A tryptophan, the only one in this acylphosphatase from Gammaproteobacteria, sits on a helix that forms a binding site together with a neighbouring strand. The binder is a nanobody, numbered sequentially along its chain. All structures and effects on binding described here come from prediction rather than experiment.

Target: MESSQYIFVVSGVVQCVGFRYHTSRQAQAMGLSGYAKNLNDGRVEVLAVGESQQIEKLHAWLNIGPSSAIVDNVDMHQVKDSERQDVRVGTFKIL

Starting nanobody: QVQLVESGGGLVQAGGSLRLACIASGRTSRIKQMAWFRQAPGKEREFVAAISWSDGSTYYGESVKGRFTISRDNAKNTVYLQMNRLKPEDTAVYFCAASFATFYSYSDREVYYFWGQGTQVTVSS

The nanobody's CDR3 lies against the target helix, from E56 to I64. In CDR1, R27 hydrogen-bonds to the backbone of target V71 and forms a salt bridge with target D72. Each variant is compared with its parent, the best design so far. Edits always name binder residues.

## Y113→M

Y113 in CDR3 packs against target A60, W61 and I64. Variant Y113→M is predicted to behave as a severely compromised binder. It has no reliable pose, suggesting that a flexible chain cannot replace a broad ring on this hydrophobic patch.

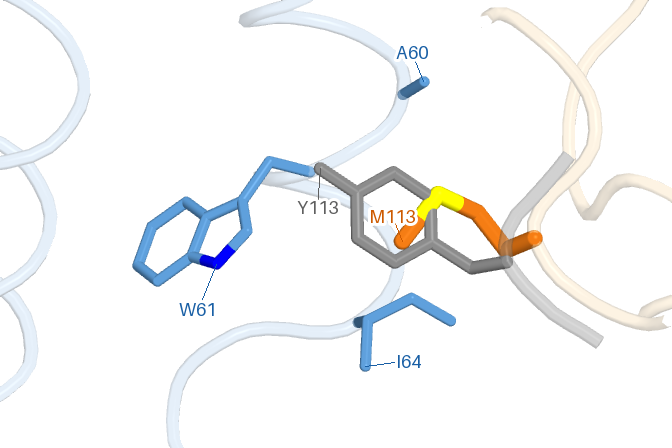
Y113→M beside target A60, W61 and I64, with the old side chain gray, the new one orange and target residues blue. Only one of the repeated predictions is pictured each time, with dashes for its possible hydrogen bonds; the text goes by what most predictions agree on, which may be fewer bonds.

## R30→K

R30 in CDR1 hydrogen-bonds to target N63 and the backbone of V71. Prediction places R30→K below the parent, with no settled pose. Lysine keeps the charge, but probably cannot bridge helix and strand as arginine's branched guanidinium group does.

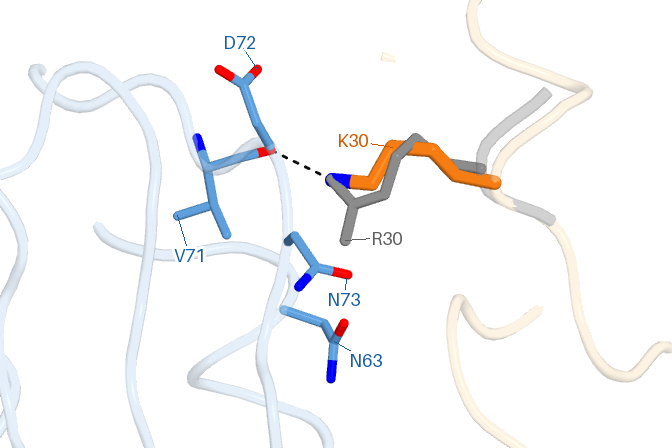
R30→K with target N63, V71, D72 and N73.

## V111→Y

V111 in CDR3 grazes target A60. The predicted effect of V111→Y is reduced affinity. Its placement is uncertain, and the ring may be too bulky for the space beside the helix.

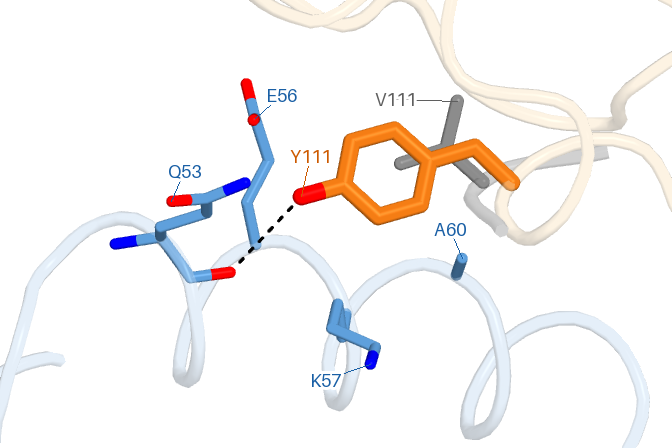
V111→Y with target Q53, E56, K57 and A60.

## E110→N

E110 in CDR3 rests against target K57 and forms a salt bridge with it. Variant E110→N behaves as a weaker binder in the model. No dependable pose emerges, plausibly because the shorter, neutral amide cannot pair with the lysine's charge.

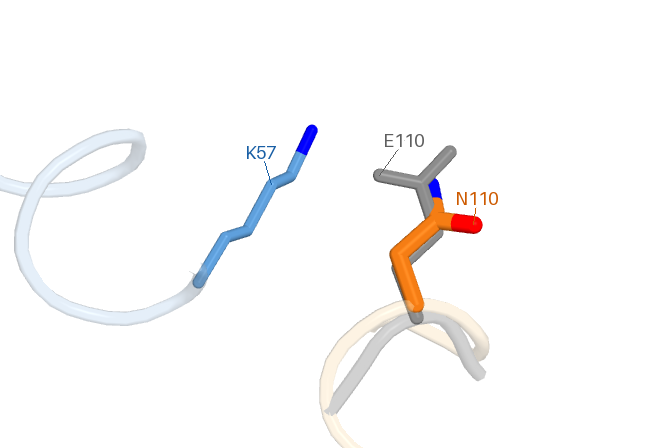
E110→N with target K57.

## Y113→H

This edit puts a different ring in place of the tyrosine covering target A60, W61 and I64. Y113→H falls below the parent in predicted binding and lacks a clear pose. The loss is smaller than with methionine, so a ring may help, although histidine is probably too small and polar.

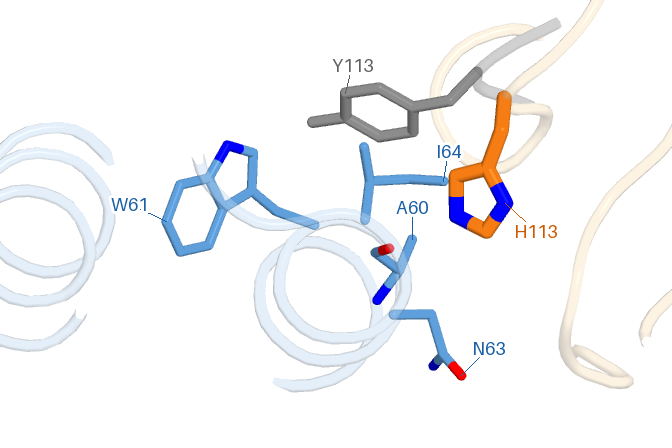
Y113→H with target A60, W61, N63 and I64.

## F103→L

F103 in CDR3 lies against target E56, H59 and A60. F103→L is predicted to enhance affinity and becomes the parent. Leucine keeps only the E56 contact, and binder E110 stops packing against target K57. These losses do not explain the gain, though a smaller residue might let the loop settle more comfortably.

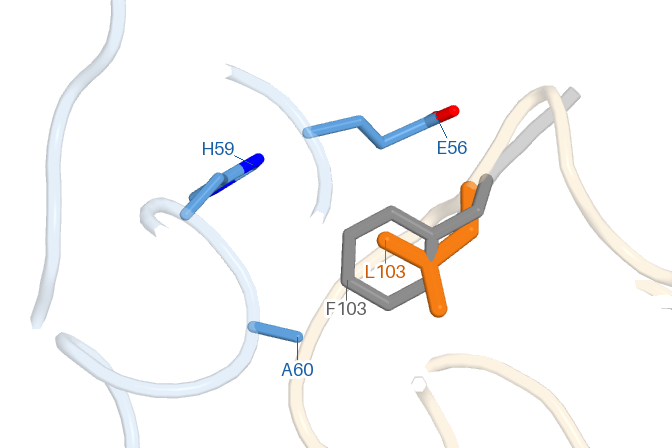
F103→L with target E56, H59 and A60.

## D108→N

D108 in CDR3 only brushes target K57. Variant D108→N is modelled as roughly equivalent to the parent and is not kept. Asparagine makes no persistent contact, and this peripheral charge appears to matter little.

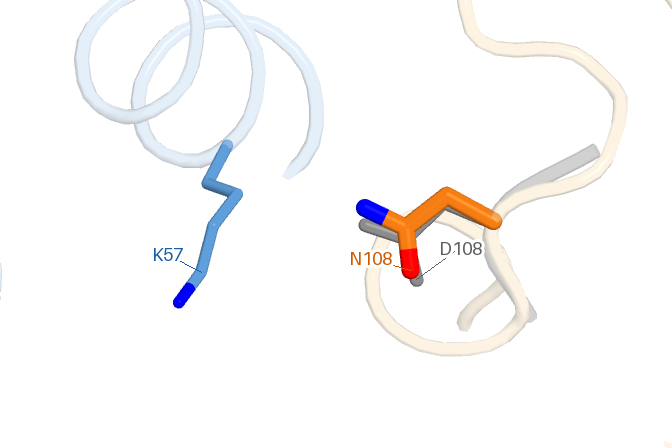
D108→N with target K57.

## R30→P/V111→T

In this parent, R30 hydrogen-bonds to target N63 and the backbone of V71 and D72, and also leans on D72. V111 skims target K57 and A60. Prediction puts R30→P/V111→T far below the parent, without a trustworthy pose. Proline cannot make arginine's hydrogen bonds, and threonine adds polarity beside the helix, but their effects cannot be separated.

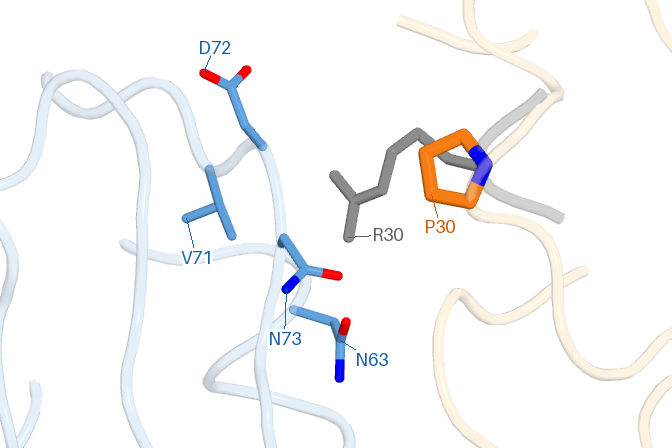
R30→P with target N63, V71, D72 and N73.

## F100→Q

F100 in CDR3 packs against target N63 and I64. The computed effect of F100→Q is a large loss of affinity. The pose is unresolved, probably because a polar amide covers the isoleucine poorly.

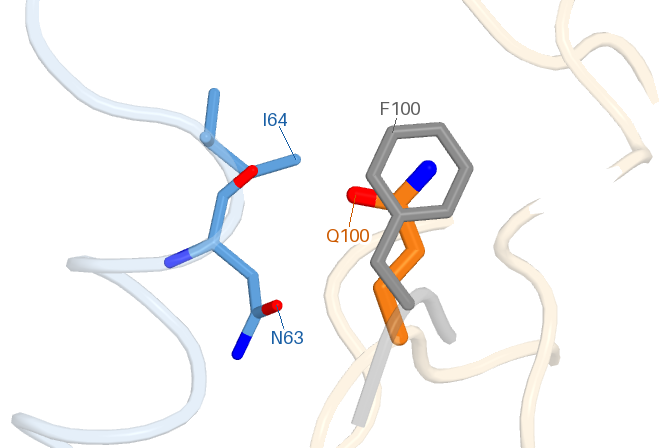
F100→Q with target N63 and I64.

## R30→G/L103→F

These edits remove the arginine linking target N63 to V71 and D72, and restore phenylalanine where L103 meets target E56. Variant R30→G/L103→F is predicted to bind much more weakly and cannot be placed reliably. Both may contribute, since glycine has no side chain to bond with and the reversion undoes an earlier gain.

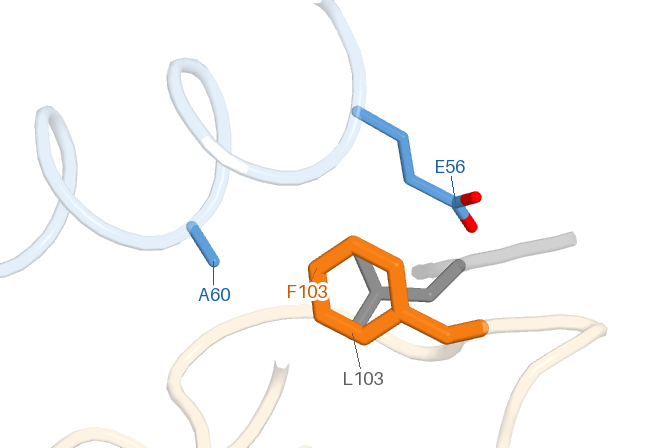
L103→F with target E56 and A60.

## A101→E

A101 in CDR3 sits against target H59. Modelling places A101→E far below the parent, with no convincing pose. A spot that suits a methyl group may have little room for a long, charged side chain.

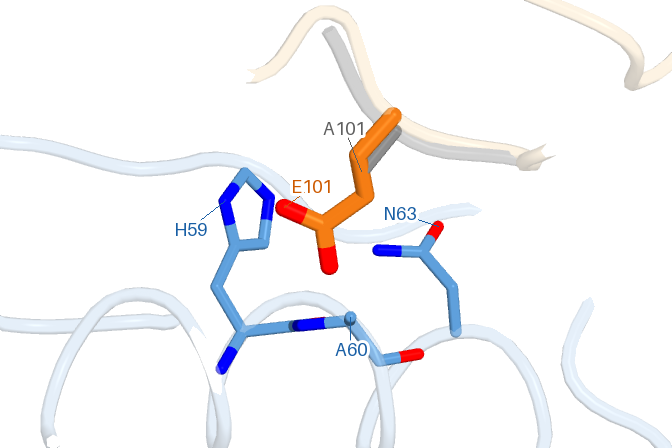
A101→E laid onto the parent's pose, with target H59, A60 and N63.

## W53→I/R109→P

Neither W53 in CDR2 nor R109 in CDR3 touches the target consistently. W53→I/R109→P is predicted to raise affinity, and both edits are carried forward. The new residues also make no lasting contact, so the gain has no direct explanation at the interface. Proline might stiffen CDR3, but neither edit can be credited alone.

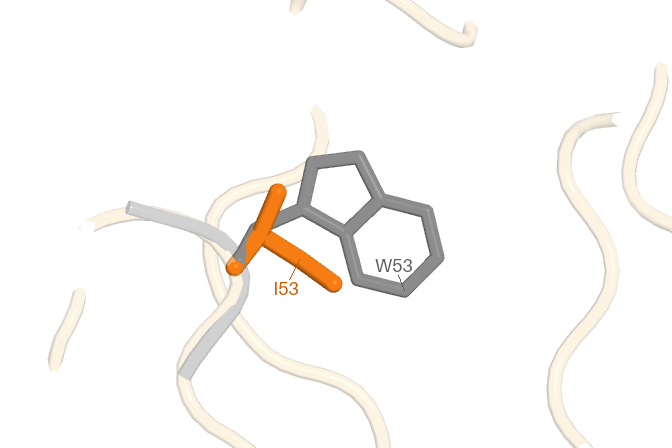
W53→I, with no target residue close enough to be drawn.

## F100→Y

This edit adds a hydroxyl to the ring resting on target N63 and I64. Variant F100→Y behaves as a poorer binder in the prediction. Tyrosine keeps both contacts, so they do not account for the drop. Taken with glutamine, the result suggests that this position prefers a wholly nonpolar side chain.

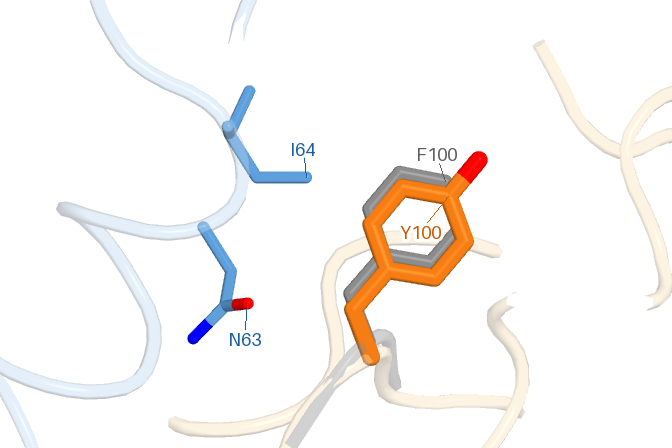
F100→Y with target N63 and I64.

## F114→N

F114 in CDR3 packs against target I64. F114→N comes out below the parent in computed binding. Asparagine scarcely reaches I64, and although binder V111 now presses on target K57, that apparently does not make up for the lost hydrophobic cover.

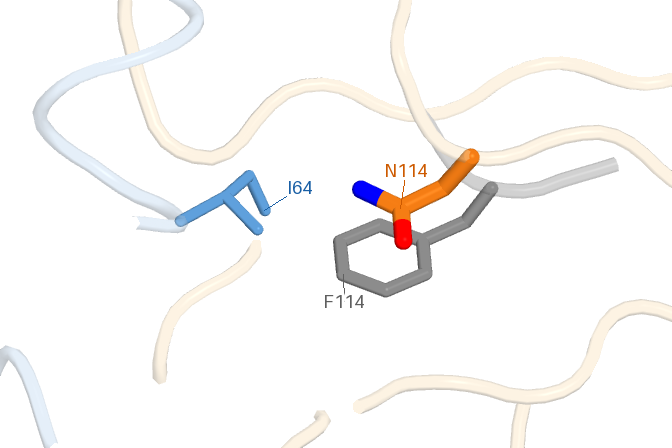
F114→N with target I64.

## F114→K

Here a long, positively charged chain replaces the same ring on target I64. F114→K is predicted to reduce affinity sharply, and its pose is uncertain. A charge beside the isoleucine seems even less welcome than a neutral amide.

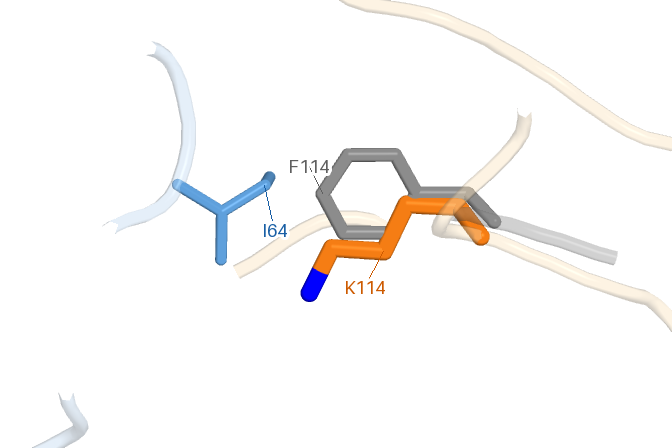
F114→K with target I64.

## V111→L

V111 makes only glancing contact with target K57 and A60. Variant V111→L is predicted to be a greatly improved binder and becomes the parent. Leucine packs against target E56 and K57, while binder L103 loses its E56 contact. Leucine probably reaches the hydrocarbon stems of these charged residues without the rigid bulk of tyrosine.

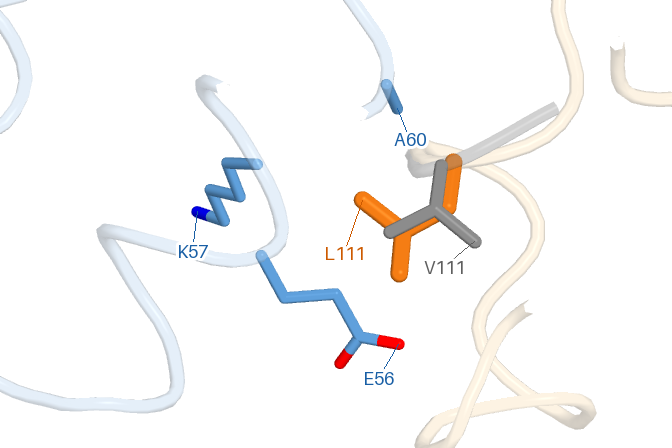
V111→L with target E56, K57 and A60.

## R30→G

R30 now hydrogen-bonds to the backbone of target N63, V71 and D72, bonds to the N63 side chain and rests against D72. Prediction places R30→G far below the parent, with no well-defined pose. Glycine is thus enough by itself to cause a large predicted loss, most likely by removing this network.

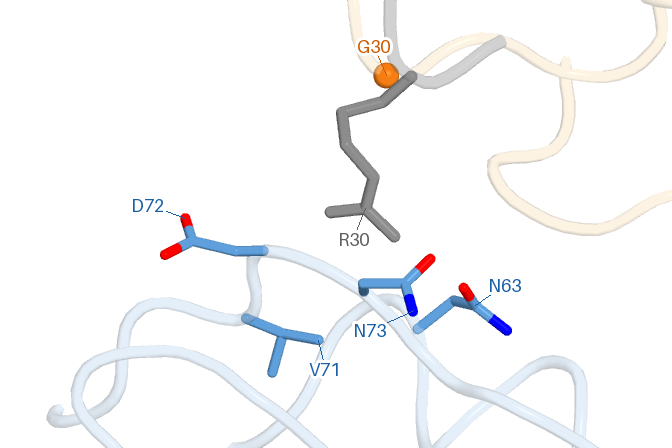
R30→G with target N63, V71, D72 and N73.

## F100→S/A101→S

F100 covers target N63 and I64, and A101 meets target H59. The expected effect of F100→S/A101→S is a steep fall in affinity, and no reliable pose is found. Either serine could be responsible, though the result agrees with the earlier polar replacements at both positions.

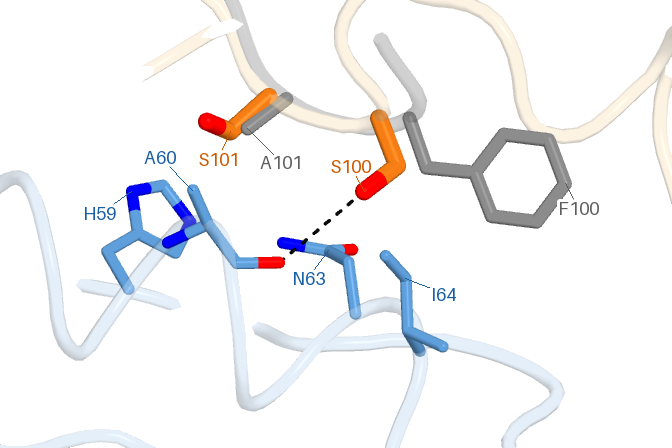
F100→S/A101→S with target H59, A60, N63 and I64.

## What the predictions favor

The best design carries W53→I/F103→L/R109→P/V111→L. It is predicted to bind far better than the starting nanobody, and its interface is modelled with confidence.

Final nanobody: QVQLVESGGGLVQAGGSLRLACIASGRTSRIKQMAWFRQAPGKEREFVAAISISDGSTYYGESVKGRFTISRDNAKNTVYLQMNRLKPEDTAVYFCAASFATLYSYSDPELYYFWGQGTQVTVSS

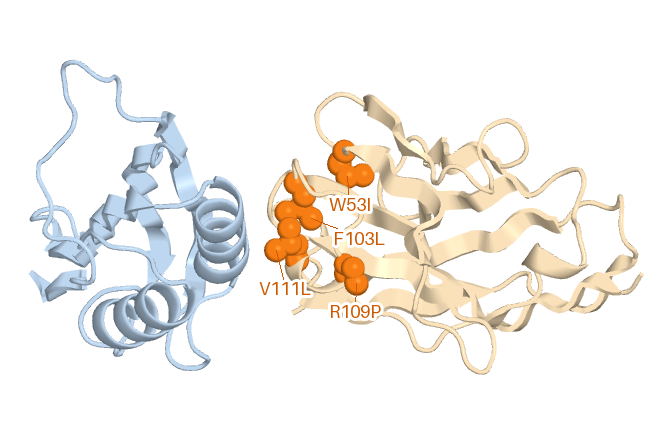
The final complex, with the target pale blue, the binder pale orange and side chains that differ from the start as orange spheres.

The predictions favor aromatic cover for the hydrophobic face of the target helix. Binder F100, Y113 and F114 converge on target I64, with Y113 extending over A60 and W61. Small, nonpolar A101 suits the spot against target H59. Leucine is preferred at binder position 111, against target E56 and K57, and also at 103, although it ends with no steady contact there.

Polar contacts flank this core. Binder R30 ties target N63 to the strand at V71 and D72, and binder E110 pairs with target K57. Binder R27 also holds the strand, and Y104 and S105 hydrogen-bond to target E56, but these three are not varied.

The models argue against polar or charged replacements at binder positions 100, 101 and 114, a smaller or flexible residue at 113, a bulky ring at 111, and a neutral amide at 110. At position 30 they favor arginine itself, since even lysine falls short.